# A nanobody against an ABM domain-containing protein

The surface that this nanobody covered was largely greasy: a leucine-bearing helix beside a proline-rich loop, with a few charged side chains around the rim. It belongs to an ABM domain-containing protein from the Terrabacteria group.

The target sequence: MAIAIIADVPGQTKEGYEQTIRLLGDALKEAHGFIMHFSYPVEGGWHVVEVWESSRDAAEWFARHVHPNLPPDIKPERHVQELHTLIRR

The starting nanobody: QVQLQESGGGLVQAGGSLRLSCAASGGTFNRNIIGWFRQAPGKEREFVAASFALFGKRYYADSVRGRFTISRDNAKNTVYLEMNSLKPEDTAVYYCAAPKAGARGLEDADKYDFWGQGTQVTVSS

In silico complex, binder last:
Amino acid sequence: MAIAIIADVPGQTKEGYEQTIRLLGDALKEAHGFIMHFSYPVEGGWHVVEVWESSRDAAEWFARHVHPNLPPDIKPERHVQELHTLIRR
Amino acid sequence: QVQLQESGGGLVQAGGSLRLSCAASGGTFNRNIIGWFRQAPGKEREFVAASFALFGKRYYADSVRGRFTISRDNAKNTVYLEMNSLKPEDTAVYYCAAPKAGARGLEDADKYDFWGQGTQVTVSS
């Protein structure tokens, strides 16, 4: 069942987000189970939403590519939401 | 098989400035944590600054905060350390370093696996 990862990243900036996408974006597009990623600024940080075919696939990506490289003061607050409906092009 | 090479050291009078470069090759530089350390004669290597590729975060030792700036040019696989308001106490061999894999303890030299050869910075009074 497809899921959404809803993440709040306190302290993240536009520059920091764009740097991260430049470094990981191509690998993300090729990740097993990846469907889509979008983001926008919020007060005091950055909000990221991803859609994946499973929570396992999302967790494996995060553990392999993001978690080992987290700066000490960047602590993403991640929430998993099961999707009832997904319509895509 | 990351290889690191520092450059830009030299002799400068107190109050002066230098910019060090750390050129990286042979690895996934664009995902690496790059740290700068320095070692004065008879002392242990001391943390100076670190640049995290992900999230664009930068960290500084208290002794250099406000005087040194770390920056990164991913197109050139290079990290810079801009040193301003230099003091005789900044005299040391400066090293850049990278961990083999996602490092913890960014100020701990033992967590860094790859080291450059070092560049001498001498600040005269």

All structures and binding effects here were estimated by computation and would need testing at the bench. Residues are numbered sequentially along each chain, without an antibody numbering scheme.

At the start, the binder's CDR2 loop did most of the work. Its Phe52, Leu54, Phe55, Lys57 and Tyr59 spread across the target's helix at Thr20 and Leu24 and the stretch from Val66 to Ile74. Each trial was built on the running best and compared with it.

## CDR2 across the helix and the proline loop

Trial 1 combined F55V and L106N, and was predicted to bind far more weakly. The binder's Phe55 had lain against the target's Val66, Leu70, Pro71 and Ile74, with a backbone hydrogen bond to Thr20, while Leu106 in CDR3 only grazed Pro72. The variant had no reliable pose. Valine was plausibly too short to replace the ring, though the two mutations were not separated.

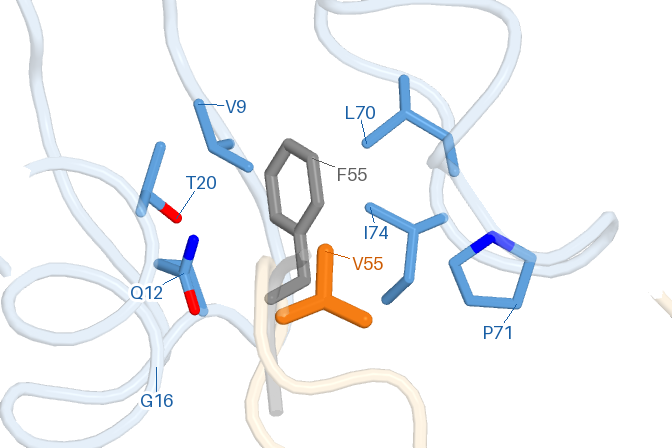
F55V near the target's Thr20, Leu70, Pro71 and Ile74, with the old side chain gray, the new one orange and target residues blue. In every panel, a dashed line is a polar contact in that particular model; the text goes by what most predictions agree on, which may be fewer bonds.

Trial 2 brought N30Y, L54V and G56L, and computed binding went down sharply. The binder's Leu54 had rested on the target's Thr20, Leu24 and Asn69, Gly56 had skimmed Gly16 and Gln19, and Asn30 had no lasting contact. No convincing complex emerged. Either shortening the leucine or crowding the glycine's place could have been responsible.

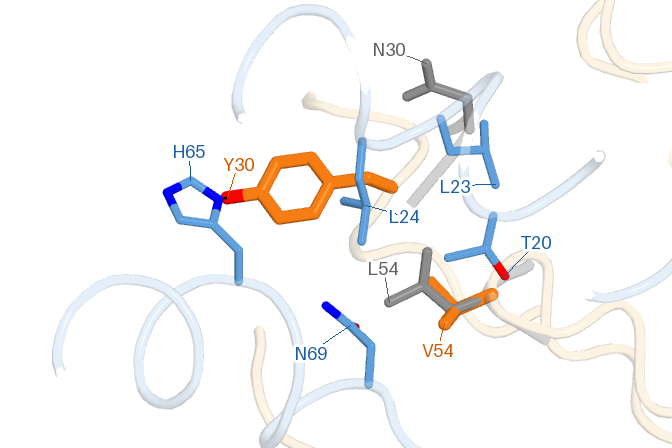
L54V and N30Y with the target's Thr20, Leu23, Leu24, His65 and Asn69.

In trial 3, Y59R alone was predicted to be strongly deleterious. The binder's Tyr59 had covered the target's Pro71, Pro72 and Asp73 and hydrogen-bonded to that aspartate. Arginine might seem a natural partner for an acid, but the variant could not be placed with confidence. Aromatic rings stack well on prolines, and charge apparently did not make up for that loss.

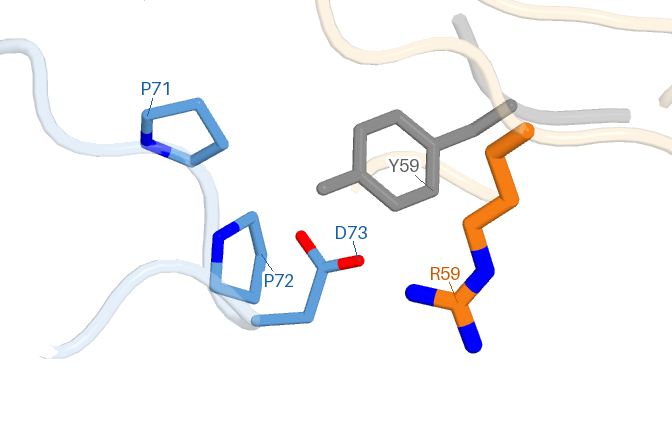
Y59R beside the target's Pro71, Pro72 and Asp73.

Trial 4, K57H, underperformed badly in silico. The binder's Lys57 had laid its chain along the target's Pro71 and Ile74 and formed a salt bridge with Asp73. Histidine is shorter and mostly uncharged, so it probably reproduced neither role, and the pose became uncertain.

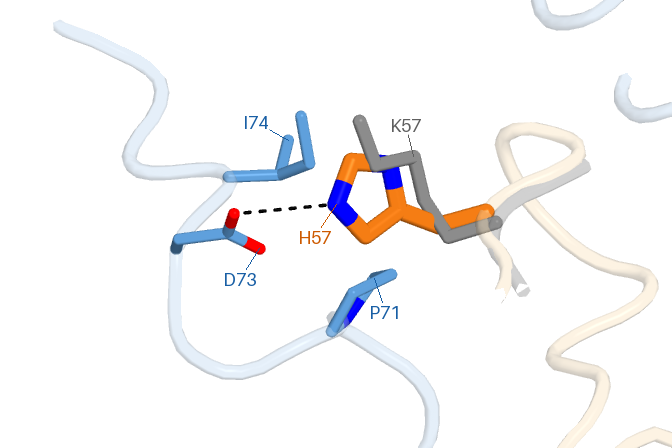
K57H beside the target's Pro71, Asp73 and Ile74.

With L54W in trial 5, computed binding fell steeply. The leucine's fit against the target's Thr20, Leu24 and Asn69 gave way to no dependable arrangement. Tryptophan is hydrophobic too, which suggested that size and shape mattered here.

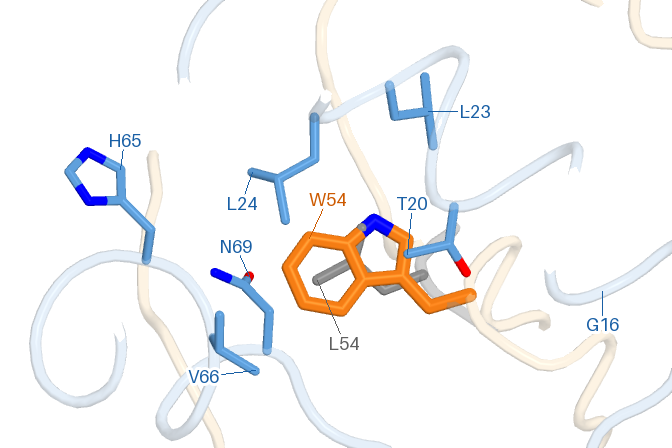
L54W among the target's Thr20, Leu23, Leu24, Val66 and Asn69.

Trial 6 tried L54D, which was expected to hurt greatly. Again the model settled on no pose. Aspartate is close to leucine in size, but it would bring a charge up against the target's Leu24, where shedding water is likely to be costly.

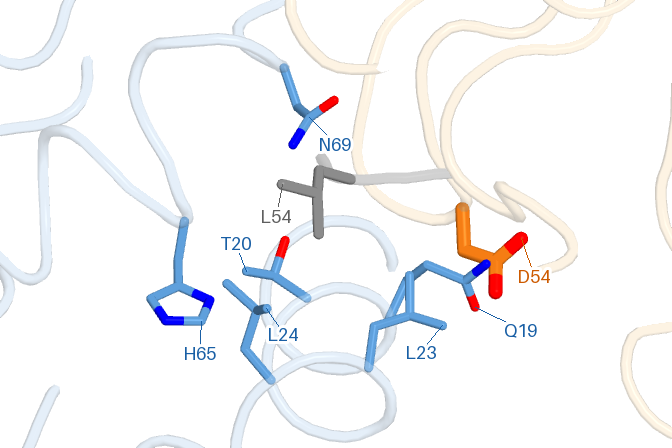
L54D, laid onto the earlier design's pose, near the target's Thr20, Leu23, Leu24 and Asn69.

Trial 7 joined A53S, L54V and G102R, and was predicted to bind much more weakly. The binder's Ala53 had brushed the target's Gln19 and Leu23, and Gly102 had brushed Pro68 and Asn69. No trustworthy pose remained. The valine shared with trial 2 was a suspect, but it was never tested alone.

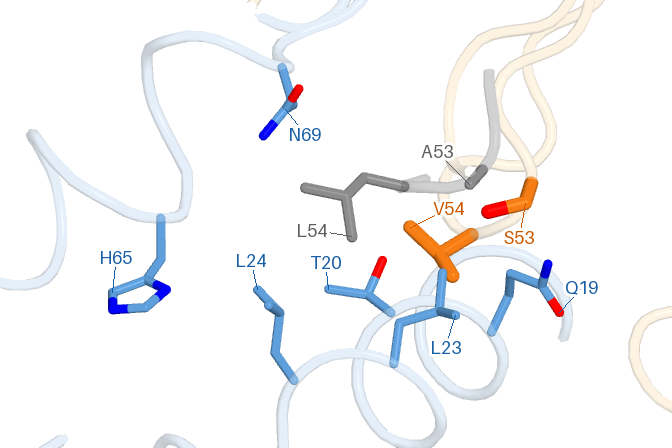
L54V and A53S, laid onto the earlier design's pose, near the target's Gln19, Thr20, Leu23 and Leu24.

Trial 8, L54Y, underperformed in silico, though less severely than the other replacements of this leucine. Its pose was also unresolved. Together, these variants suggested that the spot between the target's Thr20, Leu24 and Asn69 suited a medium-sized, nonpolar side chain.

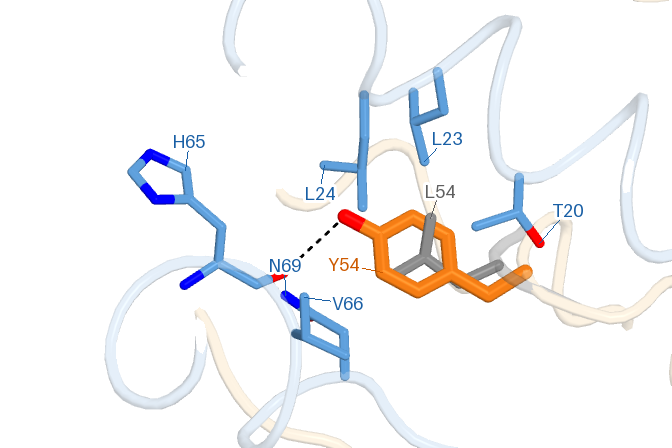
L54Y among the target's Thr20, Leu23, Leu24, Val66 and Asn69.

Trial 9 paired F55M with K57Y and was predicted to be highly deleterious. It removed both the binder's ring and its lysine from the target's Pro71 and Ile74, and no reliable complex formed. Flexible methionine may have been a poor substitute for a flat ring, but the blame could not be divided.

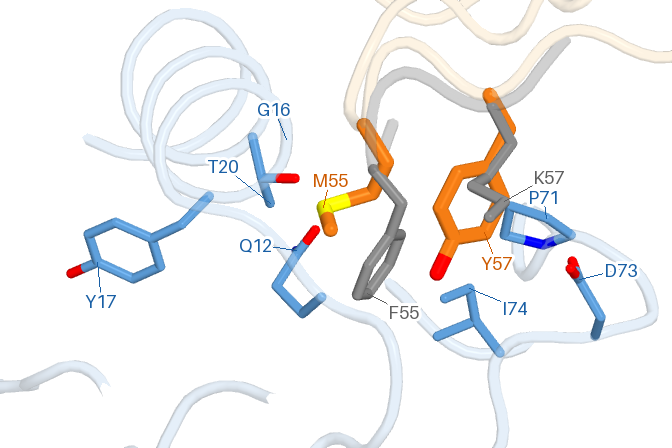
F55M and K57Y, laid onto the earlier design's pose, near the target's Thr20, Pro71, Asp73 and Ile74.

## CDR1 at the edge of the helix

In trial 10, R31H was predicted to be neutral. The binder's Arg31 had only just reached the target's Asn69, and histidine kept no regular contact, so little seemed to be at stake.

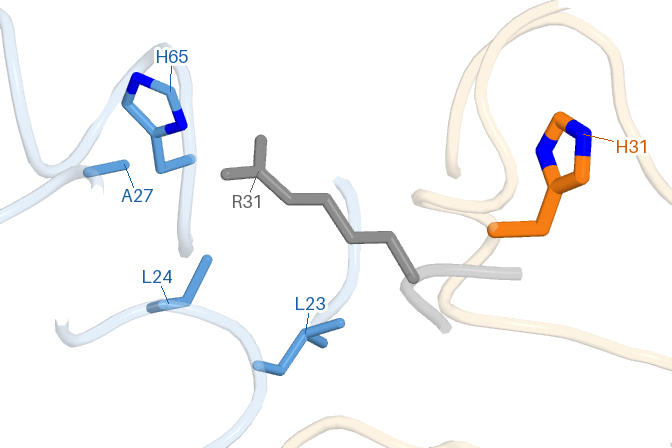
R31H near the target's Leu23, Leu24, Ala27 and His65.

Trial 11, R31W, left computed binding essentially unchanged. The tryptophan glanced off the target's Leu23. Elsewhere, the binder's Leu54 gained Leu70 and Ala103 gained Asn69, while Phe55 lost Val66. The starting design remained the running best.

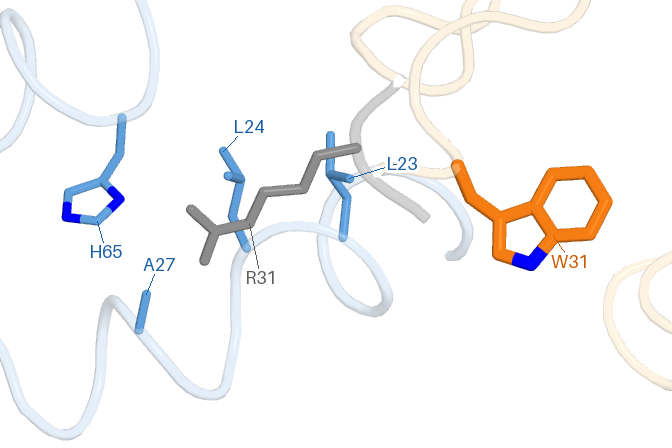
R31W near the target's Leu23, Leu24, Ala27 and His65.

## The CDR2 aromatics and CDR3

Trial 12 combined F55Y and G102R, and was predicted to bind more tightly. The binder's Tyr55 kept the target's Leu70 and Ile74 and the backbone bond to Thr20, and traded Val66 and Pro71 for Val9. Where glycine had hardly touched, Arg102 packed against Pro68 and hydrogen-bonded to the backbone of the target's Arg64.

Nearby, the binder's Ala53 gained a backbone-to-backbone bond with Thr20, and Leu54 exchanged Leu24 for Val66 and Leu70. Lys57 lost its salt bridge to Asp73, so that pairing looked dispensable. Either mutation could have supplied the gain, and both were carried into the new running best.

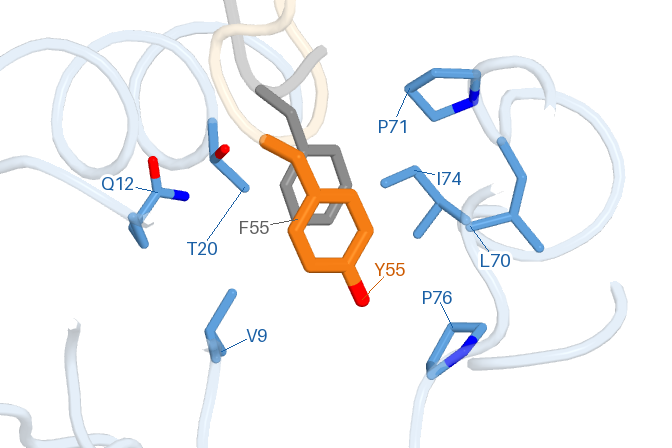
F55Y among the target's Val9, Thr20, Leu70, Pro71 and Ile74.

Trial 13 made Y55F, A103P and L106F, and computed binding went down. The binder's Phe55 kept the tyrosine's partners and added the target's Gln12 and Pro71. Pro103 grazed Pro68, where alanine had no stable contact, and Phe106 sat more fully on Pro72 than leucine had. Despite further gains by the binder's Asn30 and Leu54, Ala53 lost its backbone bond to Thr20, which may have outweighed them.

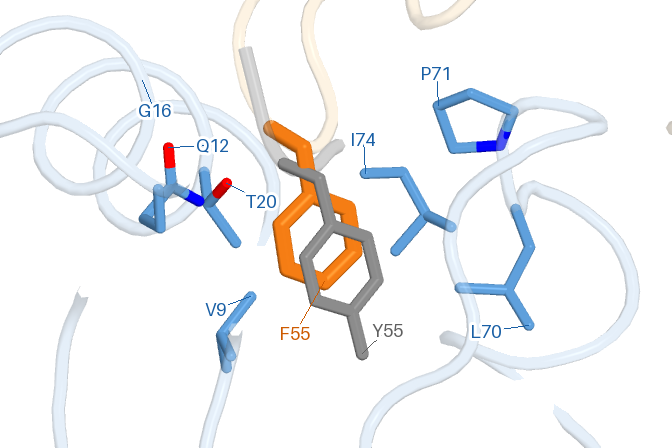
Y55F among the target's Val9, Gln12, Thr20, Leu70, Pro71 and Ile74.

Trial 14, with G56K, Y59F and R104V, was expected to hurt substantially. The binder's Gly56 had lain close to the target's Gly16, Gln19 and Thr20, Tyr59 had covered Pro71 and Pro72, and Arg104 had skimmed Pro68. No credible pose survived. As in trial 2, a long side chain replaced Gly56, hinting at a lack of room without proving it.

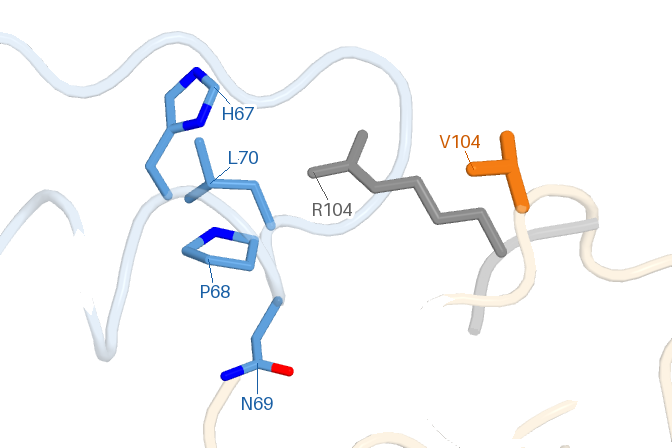
R104V, laid onto the earlier design's pose, near the target's His67, Pro68, Asn69 and Leu70.

Trial 15 combined F52Y, A103P and L106F, and outperformed the running best in silico. The binder's Tyr52 covered the target's Leu70, Pro71 and Pro72, just as phenylalanine had. Pro103 now rested on Asn69, and Phe106 turned a light touch on Pro72 into real packing. Proline may have stiffened CDR3 while the ring added a flat face against the target's loop, though no mutation was isolated. All three were carried forward.

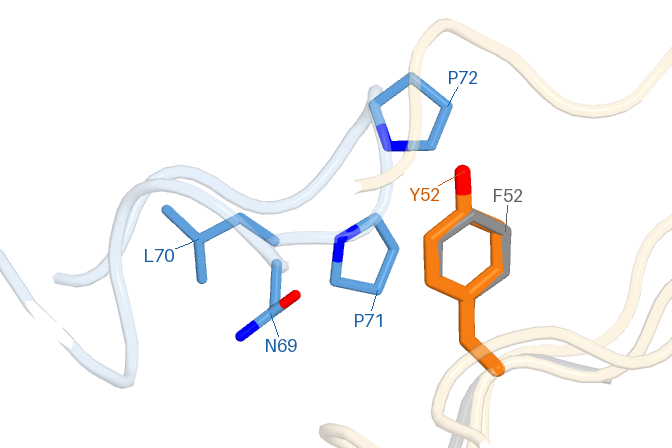
F52Y beside the target's Asn69, Leu70, Pro71 and Pro72.

Trial 16 tested Y55F alone, and it was predicted to bind more weakly. Phenylalanine kept the tyrosine's contacts and added the target's Gln12 and Val66. However, the binder's Asn32 lost its packing on Leu23 and its bond to the backbone of Asn69. Ala53's backbone bond shifted from Thr20 to Gln19, and Arg31 picked up Leu24 and His65. The hydroxyl thus appeared to matter, perhaps by setting how the loops sat, although no hydrogen bond from it to the target was seen.

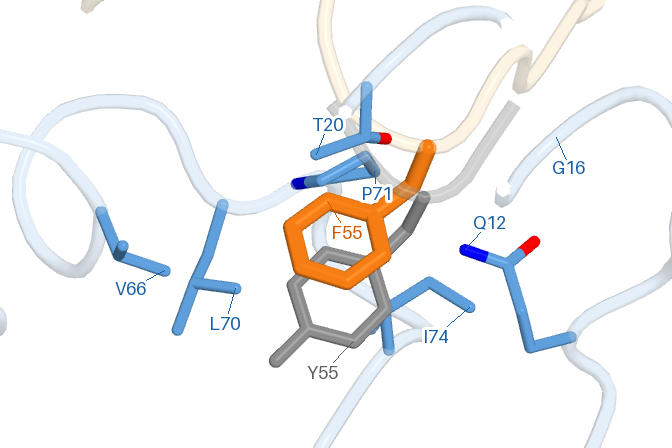
Y55F among the target's Gln12, Thr20, Val66, Leu70, Pro71 and Ile74.

In trial 17, A101G was predicted to be beneficial. Neither residue made steady contact with the target, and the binder's Ala53 lost a backbone bond to Thr20 while Leu54 lost Val66. The contacts did not explain the gain, though glycine may have let CDR3 bend more comfortably. This became the running best.

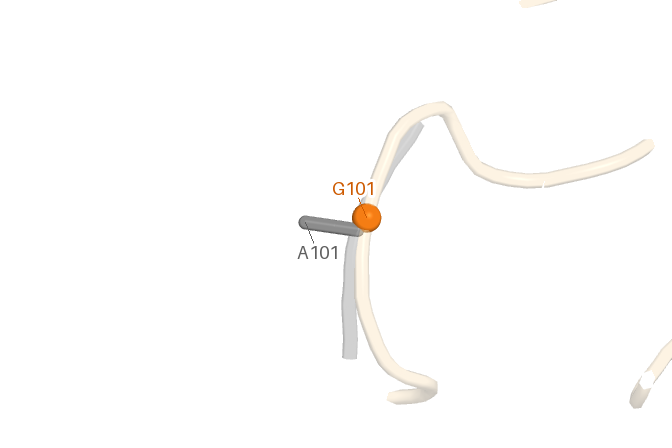
A101G, with no target residue close enough to be drawn.

Trial 18 brought I34M, Y55F and D108S, and underperformed in silico. The binder's positions 34 and 108 stayed clear of the target before and after. Phe55 added the target's Gln12, Val66 and Pro71, and Arg31 bonded to His65. But Asn32 again let go of Leu23 and Asn69, and Ala53 lost its backbone-to-backbone bond with Thr20. The resemblance to trial 16 pointed toward Y55F.

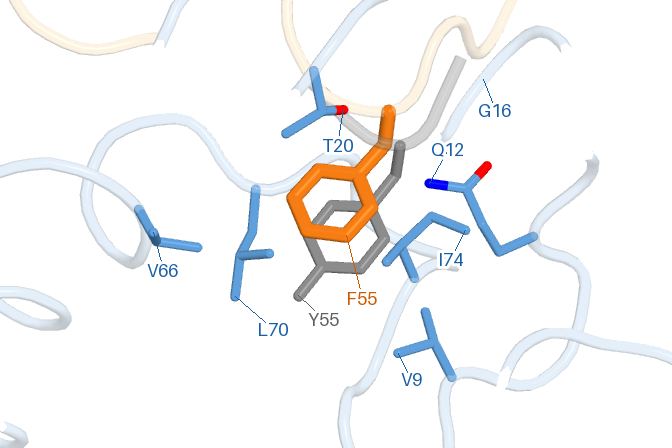
Y55F among the target's Val9, Gln12, Thr20, Val66, Leu70 and Ile74.

Trial 19, A109P, made no appreciable difference to computed binding. Neither side chain engaged the target, and the mutation was not kept.

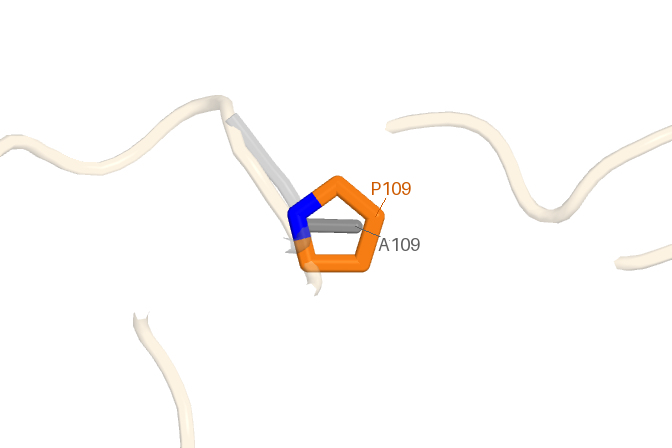
A109P, with no target residue near enough to be shown.

## The interface as a whole

The best design overall came from trial 17 and carried F52Y, F55Y, A101G, G102R, A103P and L106F. It was predicted to bind far more tightly than the start, with a modelled interface of moderate confidence.

Its sequence: QVQLQESGGGLVQAGGSLRLSCAASGGTFNRNIIGWFRQAPGKEREFVAASYALYGKRYYADSVRGRFTISRDNAKNTVYLEMNSLKPEDTAVYYCAAPKGRPRGFEDADKYDFWGQGTQVTVSS

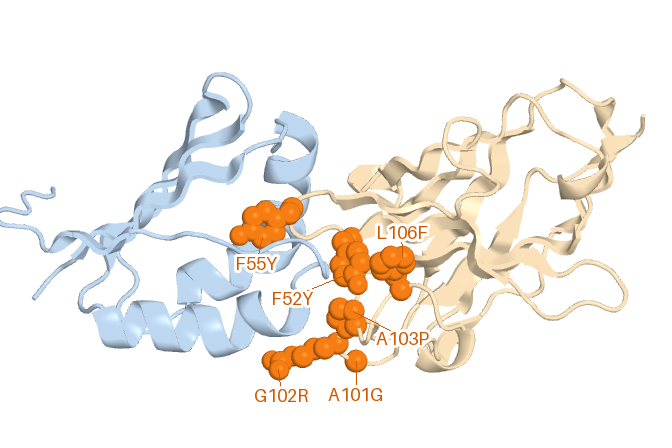
The final complex, with the target pale blue, the binder pale orange and side chains that differ from the start as orange spheres.

The predictions favored a binder anchored by CDR2. That meant leucine at 54, between the target's Thr20, Leu23, Leu24 and Leu70, and tyrosine at 55, against Val9, Leu70 and Ile74. Binder positions 53 and 55 bonded to Thr20 through the backbone, while Asn32 bridged Leu23 and Asn69.

Over the target's Pro71 and Pro72, the favored design placed aromatic rings at binder positions 52, 59 and 106, with the long chain of Lys57 alongside. Its CDR3 had glycine at 101, arginine at 102 reaching the backbone of the target's Arg64, and proline at 103 on Asn69. Of these CDR3 choices, only the glycine was tested alone.

The predictions argued against aromatic or acidic residues at binder position 54, phenylalanine in place of Tyr55, histidine at 57 and arginine at 59. Valine at 54, a nonaromatic residue at 55 and bulk at 56 also looked risky, though only in combinations. Positions 31 and 109 tolerated the changes tried. Extra contacts were not enough in themselves, and the computed results favored side chains that preserved the fit of neighboring residues.